# Mutating a minibinder against the Corynebacterium ribonuclease P protein component

Target sequence: MLPSRHKLSNSDEFRGTIRKGKRAGRSTVVIHLRTHAAADNIAAVGGPRFGLVVSKAVGNAVIRHAVSRKLRHILMGMKDQIPHDVHIVVRALPPAAMATSKELEADVRSGVEKLLLR

Starting binder sequence: QRLPRFRLGAFENDEDLERFFDYMFDFMDNAWESDDDGGTVTFNDPNFGNFTIRWHKTDDELVGYVYFDDDDDDDDDDDYEFRFFDSRRRRRQ

Predicted complex (target, then binder):
């Protein structure tokens, strides 16, 4: 996989150069963070990118929508504190269904800050 | 023995979980670059098997649903709902 000449494999750039995703578990969420290096065309849009993942174990569609709305608001409030080449995915855990916005925010901030600082 | 290889919310190890989210990140990048407003894509993992994403764009989000191809779960339609958004971009012009 590693030729001594230029590394021109696109699959290596998409899959190998930034591989080590990090994660931090909290009571209501798990934070997944990855730095995206080789697809900088996408980064020309600017700003960090966010994902929310909510399994059906969290609740019905109404509950999942409410959790997603809260997490989106929290992440958008943090965008200026996150590097442009960072992609963050927040996975809601079942306790998120019963959590307040403040509890969710505390968990998200704590997890993101840990992964950005190490 | 015939145990489920992959179940919603029950990844068997951290490596499978990490690869699942790597696929999710890769999907996000590809879908943002697509001119399509929606579609279906299937990912195949040698360890935890296949899953399919059905997705569409709204005004400011990419919304999708993940379905795992698990022979033990006949009636589960979607295992995860996801939403991706760019902190500065409104979906598409």
């Amino acid at each position: 996989m590693l030729p001594s000449r230029h590394k021109l494999s696109n699959s290596d750039e998409f899959r190998g150069t930034i591989r080590k995703g990090k994660r931090a578990g909290r009571s209501t969420v798990v934070i997944h963070l990855r730095t995206h290096a080789a697809a900088d065309n996408i980064a020309a849009v600017g700003g960090p990118r966010f994902g929310l993942v909510v399994s059906k174990a969290v609740g019905n569609a109404v509950i999942r929508h409410a959790v997603s709305r809260k997490l989106r608001h929290i992440l958008m409030g943090m965008k200026d504190q996150i590097p442009h080449d960072v992609h963050i995915v927040v996975r809601a855990l079942p306790p998120a269904a019963m959590a307040t916005s403040k509890e969710l925010e505390a968990d998200v901030r704590s997890g993101v800050e840990k992964l950005l600082l190490r | 023995q015939r145990l489920p290889r992959f179940r919603l919310g029950a990844f068997e190890n951290d490596e499978d979980l990490e690869r699942f989210f790597d696929y999710m990140f890769d999907f996000m990048d590809n879908a943002w670059e697509s001119d399509d407003d929606g579609g279906t894509v299937t990912f195949n993992d040698p360890n935890f098997g296949n899953f399919t994403i059905r997705w569409h764009k709204t005004d400011d989000e990419l919304v999708g649903y993940v379905y795992f191809d698990d022979d033990d779960d006949d009636d589960d339609d979607d295992d995860y709902e996801f939403r991706f958004f760019d902190s500065r971009r409104r979906r598409r012009q």

All structures and binding effects described here were computed, not measured.

## Trial 1: D60->W

Binder loop residue D60 formed a salt bridge with target R72. With D60->W in place, the target was predicted to be engaged about as well as by the parent sequence, which was retained. The tryptophan only grazed R72 and the pose shifted, suggesting that this salt bridge was dispensable.

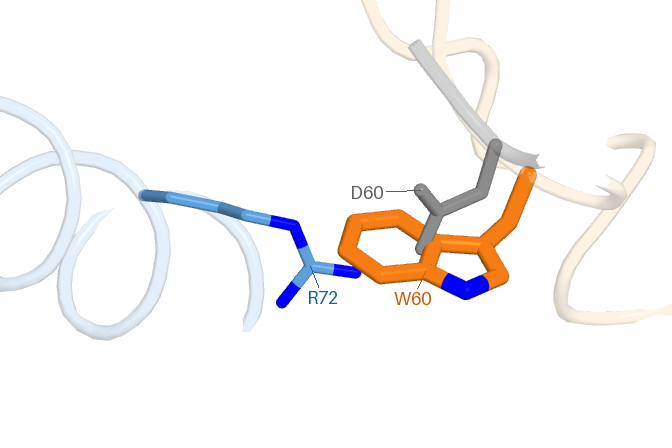
D60->W beside target R72, with the old side chain gray, the new one orange and the target blue. Each close-up shows one of several predicted models, with close polar atoms joined by dashes; the text goes by what most predictions agree on, which may be fewer bonds.

## Trial 2: F21->P

F21, in the binder's first helix, rested against target H32, V53, V89 and R91. With F21->P introduced, predicted affinity fell sharply, and the mutation was discarded. No reliable pose emerged. Proline probably both distorted the helix and removed a large hydrophobic contact.

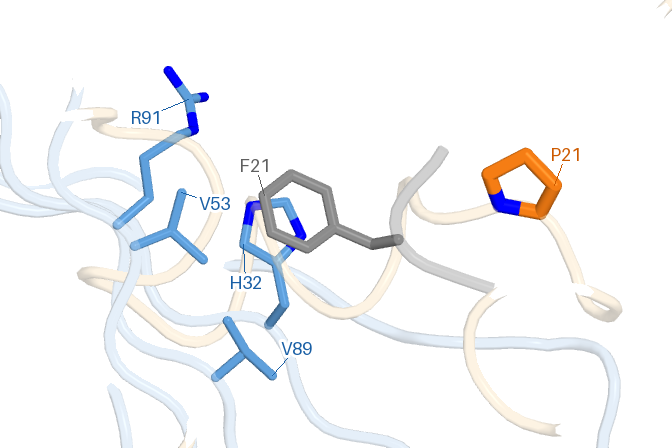
F21->P laid onto the parent's pose, with target H32, V53, V89 and R91.

## Trial 3: F82->Y

F82, in the binder's fourth strand, contacted target V53. Of the parent sequence and the F82->Y variant, the better predicted binder was the parent, which stayed. The variant could not be placed with confidence, perhaps because its added hydroxyl suited a nonpolar contact poorly.

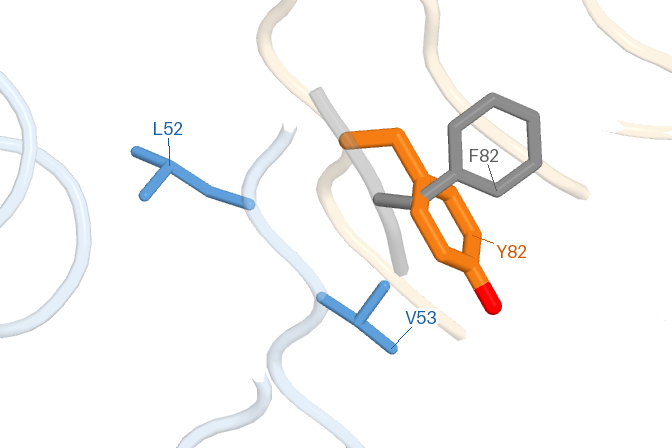
F82->Y with target L52 and V53.

## Trial 4: S87->W

Binder loop residue S87 touched and hydrogen-bonded to target P48 and K79. With S87->W in place, modelled binding roughly matched that of the parent sequence, so serine stayed. Tryptophan lost the hydrogen bonds but lay against target P48, M76 and K79, and this broader packing may have compensated.

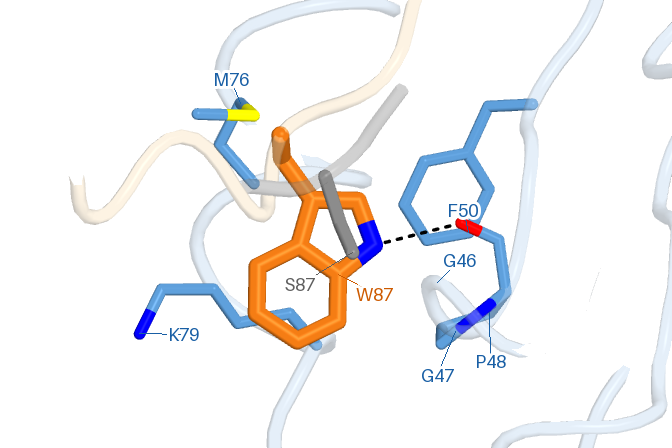
S87->W with target P48, M76 and K79.

## Trial 5: D79->N

D79, in the binder's fourth strand, lightly brushed target S55 and K56. With D79->N introduced, predicted affinity held steady, and the parent sequence was kept. In a shifted pose, asparagine leaned on K56 and made a backbone hydrogen bond to it, contacts that apparently brought no net benefit.

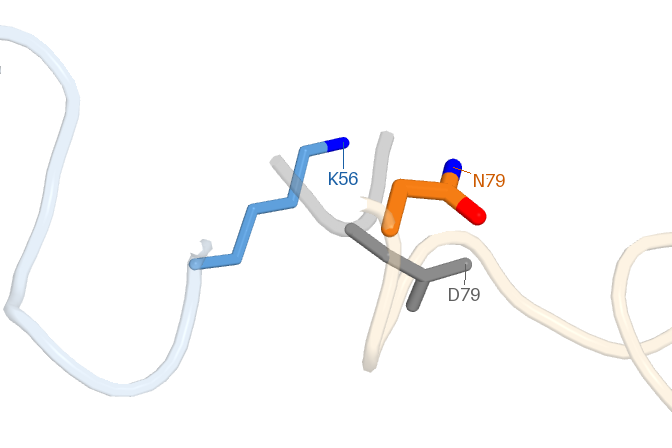
D79->N with target K56.

## Trial 6: S87->Y

Binder S87, hydrogen-bonded to target P48 and K79, was next changed to tyrosine. Of the two, the parent sequence was expected to bind better, and it was retained. The variant had no dependable pose to explain why, and bulk alone seemed an unlikely cause, since tryptophan had been tolerated.

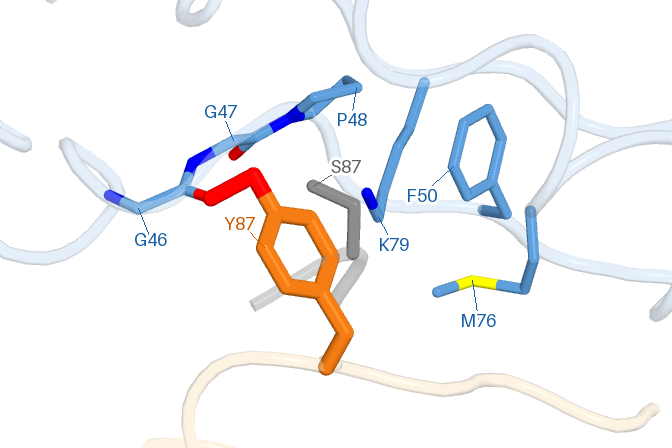
S87->Y with target P48, M76 and K79.

## Trial 7: D26->V

D26, in the binder's first helix, formed a salt bridge with target R34. With D26->V in place, the target was predicted to be engaged about equally well, and the parent sequence stayed. Valine found no lasting partner. The pose shifted, however, and new contacts, including a salt bridge from binder D77 to target R64, may have offset the loss.

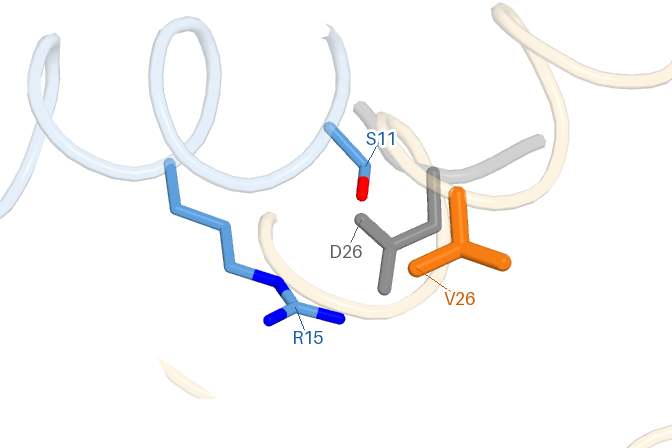
D26->V with target S11 and R15, the old binder laid onto the new pose.

## Trial 8: F84->H

F84, in the binder's fourth strand, only skimmed target F50 and G51. With F84->H introduced, computed affinity fell, and the mutation was dropped. The variant's placement was uncertain. Such faint contacts did not explain the loss, though phenylalanine may have helped hold the strand in position.

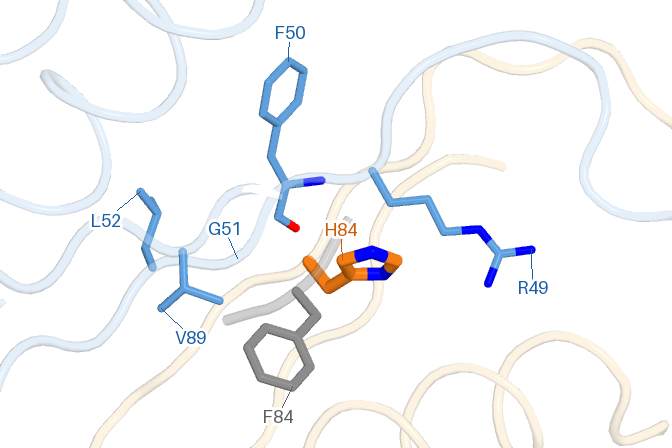
F84->H with target R49, F50, G51, L52 and V89.

## Trial 9: D14->E

D14, in the binder's first helix, made a salt bridge with target R23. Of the parent sequence and the D14->E variant, the better predicted binder was the variant, which became the new parent. Glutamate kept the bridge and also packed against R23. Its extra methylene probably improved the fit while preserving the charge.

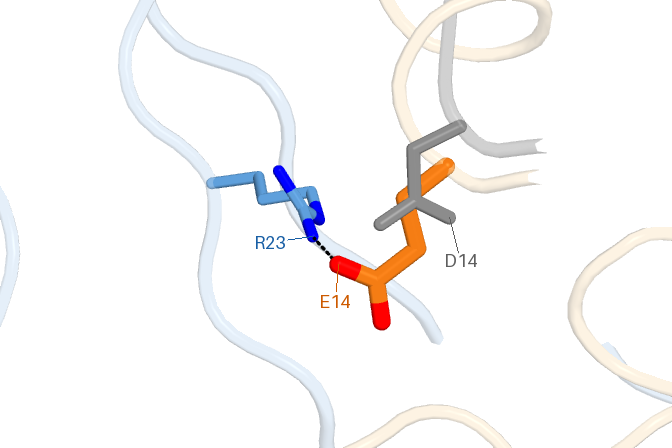
D14->E with target R23.

## Trial 10: A31->K

A31, in the binder's first helix, had no persistent contact with the target. With A31->K in place, modelled binding was about as good as that of the parent sequence, so alanine stayed. Lysine likewise found no partner, which probably explained the neutral result, although binder D71 gained a salt bridge to target K56.

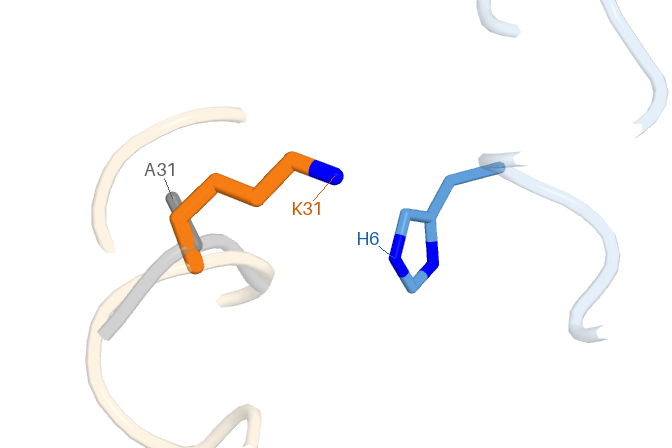
A31->K with target H6.

## Trial 11: E18->Q and R88->S

Binder helix residue E18 lay against target R23 in a salt bridge, while binder loop residue R88 touched target G46. With E18->Q and R88->S introduced, predicted affinity fell, and neither was kept.

The pose shifted, and Q18 contacted target R19 instead of R23, while S88 added a backbone hydrogen bond to G46. Losing the charge pair with R23 was a plausible cause, but the effects of the two mutations could not be separated.

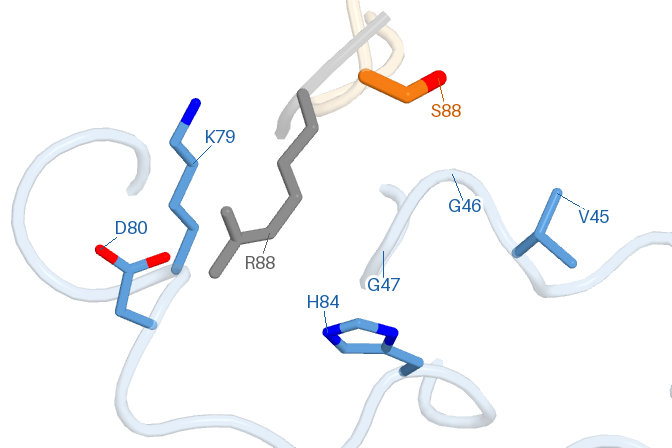
R88->S with target V45, G46, G47 and K79.

## Trial 12: F21->M

Binder F21 still sat against target H32, V53, V89 and R91. Between the parent sequence and the F21->M variant, the prediction favored the variant, which became the parent and retained E14.

Methionine contacted target I18, V53 and R91 in a shifted pose. Binder E14 gained a salt bridge to target R91, and binder E18 and D22 reached target H32 and G16, respectively, although some other packing was lost. Flexible, hydrophobic and, unlike proline, comfortable in a helix, methionine may have let the whole helix settle more favorably.

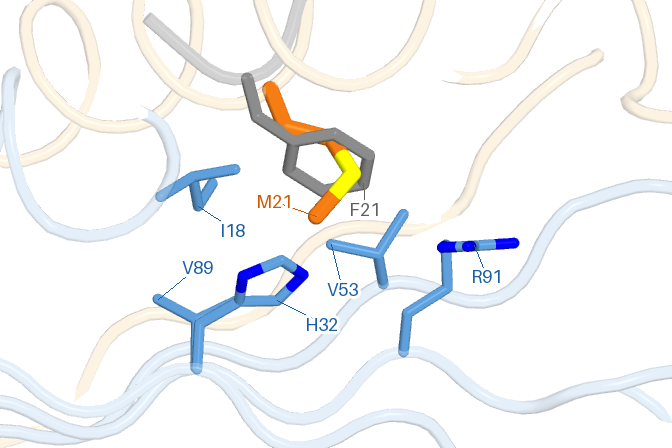
F21->M with target I18, H32, V53, V89 and R91, the old binder laid onto the new pose.

## Trial 13: D77->G

Binder loop residue D77 made only glancing contact with target K56, A61 and R64. With D77->G in place, the target was predicted to be engaged less well than by the parent sequence, which stayed. Glycine merely brushed K56, and hydrogen bonds disappeared elsewhere, including one from binder D78 to target R64. A looser loop, or less negative charge beside a basic patch, could have been responsible.

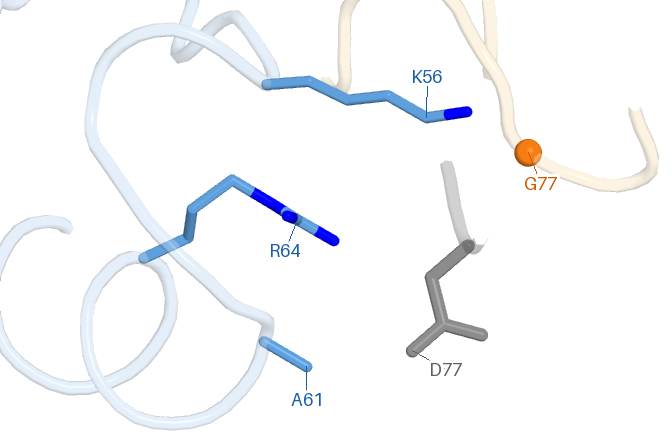
D77->G with target K56, A61 and R64.

## Trial 14: S87->P

Binder S87 now shared a backbone hydrogen bond with target P48 and touched target K79. With S87->P introduced, predicted affinity fell steeply, and serine was retained. Proline contacted target P48, F50, M76 and K79 but lost the hydrogen bond. Tryptophan had lost it too without penalty, so proline's constraint on the backbone may have mattered more, especially as several helix contacts also vanished.

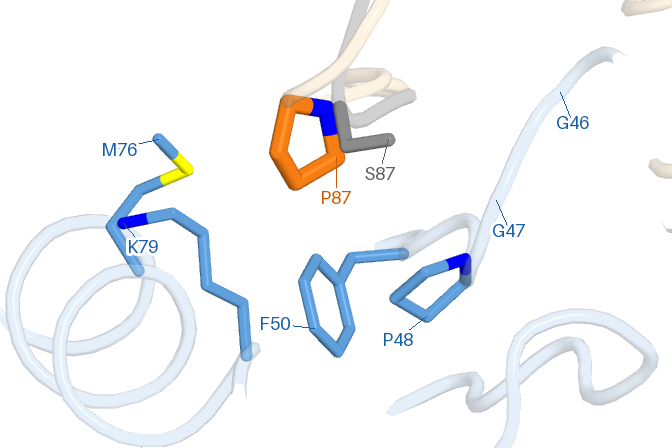
S87->P with target P48, F50, M76 and K79.

## Trial 15: D79->N and R88->F

Binder D79 now held target K56 through a backbone hydrogen bond and a salt bridge, and binder R88 touched target G46. Of the parent sequence and the variant carrying D79->N and R88->F, the better predicted binder was the variant, and both mutations were carried forward.

N79 kept only the backbone bond, while F88 rested on G46 and hydrogen-bonded to its backbone. Binder D73 and D77 gained salt bridges to target K56 and R64, respectively. Removing an arginine near a basic target may have helped. However, D79->N had been neutral only in an earlier parent and R88->F was not tested alone, so the credit belonged to the pair.

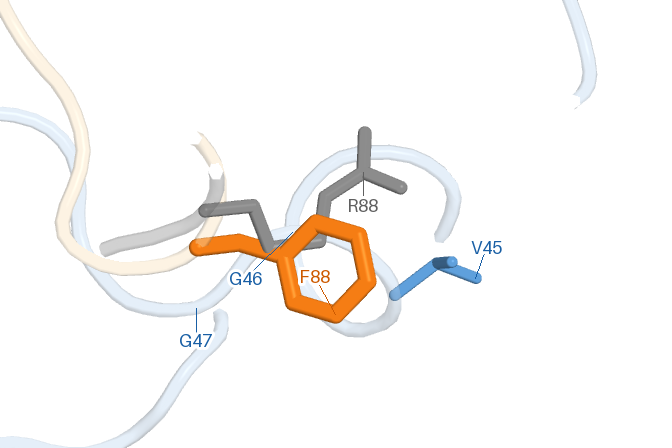
R88->F with target V45, G46 and G47.

## Trial 16: F85->I

F85, in the binder's fourth strand, made a backbone hydrogen bond with target F50 and nestled among target F50, L52, R72, L75 and M76. With F85->I in place, modelled binding was far weaker than for the parent sequence, which was kept. The pose shifted, and isoleucine preserved the backbone bond but packed against only L52 and R72. The smaller, branched side chain probably could not fill this largely hydrophobic pocket.

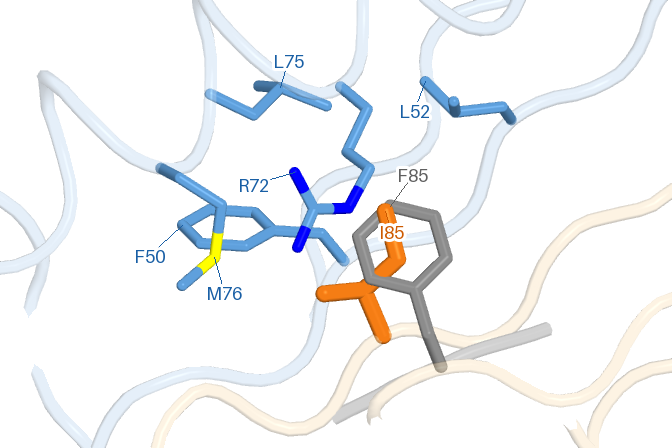
F85->I with target F50, L52, R72, L75 and M76.

## Trial 17: R83->E and F85->I

Binder strand residue R83 paired with the backbone of target L52 and contacted target L52 and S68, while binder F85 occupied its pocket. With R83->E and F85->I introduced, predicted affinity dropped greatly, and both were discarded.

In a shifted pose, E83 kept the backbone bond and added a hydrogen bond to S68 and a salt bridge to target R72, though binder D60 lost its own bridge to R72. I85 again packed against only L52 and R72. The new polar contacts apparently could not make up for the missing aromatic ring.

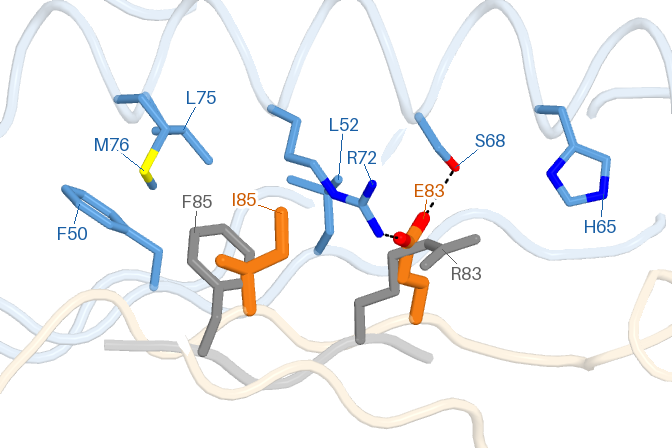
R83->E and F85->I with target F50, L52, S68, R72, L75 and M76.

## The design with D14->E, F21->M, D79->N and R88->F

The best design carried these four mutations and was predicted to bind far better than the starting binder, with a confidently modelled interface.

Final binder sequence: QRLPRFRLGAFENEEDLERFMDYMFDFMDNAWESDDDGGTVTFNDPNFGNFTIRWHKTDDELVGYVYFDDDDDDDDDDNYEFRFFDSFRRRRQ

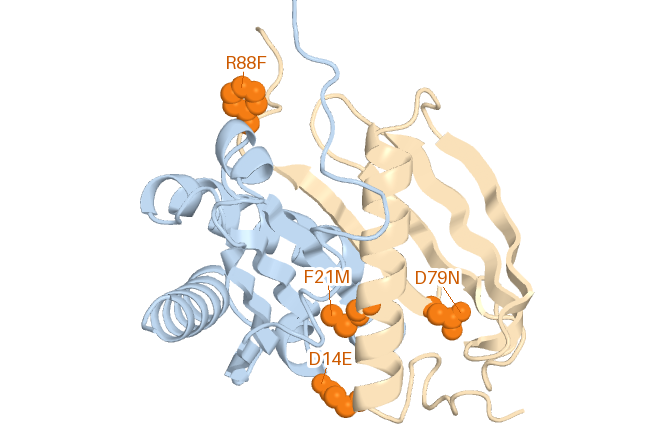
The whole final complex, with the target pale blue, the binder pale orange and the side chains that differ from the start as orange spheres.

## What the predictions favored for this target

The predictions favored a binder strand and adjoining loop paired with the target's backbone, through hydrogen bonds from binder positions 79, 81, 83, 85, 87 and 88 to target K56, V54, L52, F50, P48 and G46, respectively. Phenylalanine was preferred over isoleucine at binder position 85, and over more polar rings at 82 and 84. Serine or tryptophan suited position 87, and N79 with F88 was favored as a pair.

On the binder's first helix, the preferred side chains were a flexible hydrophobic methionine at 21, against target I18, V53 and R91, and a glutamate at 14, reaching target R23 and R91. Binder E18 also paired with R23, and an acidic binder loop including D77 met target K56 and R64. Not every salt bridge was needed, since binder D26 and D60 could each be replaced in the starting design at little predicted cost.

The changes to avoid in the binder were above all proline at 21 or 87 and isoleucine at 85, followed by tyrosine at 82 or 87, histidine at 84, glycine at 77, and Q18 combined with S88.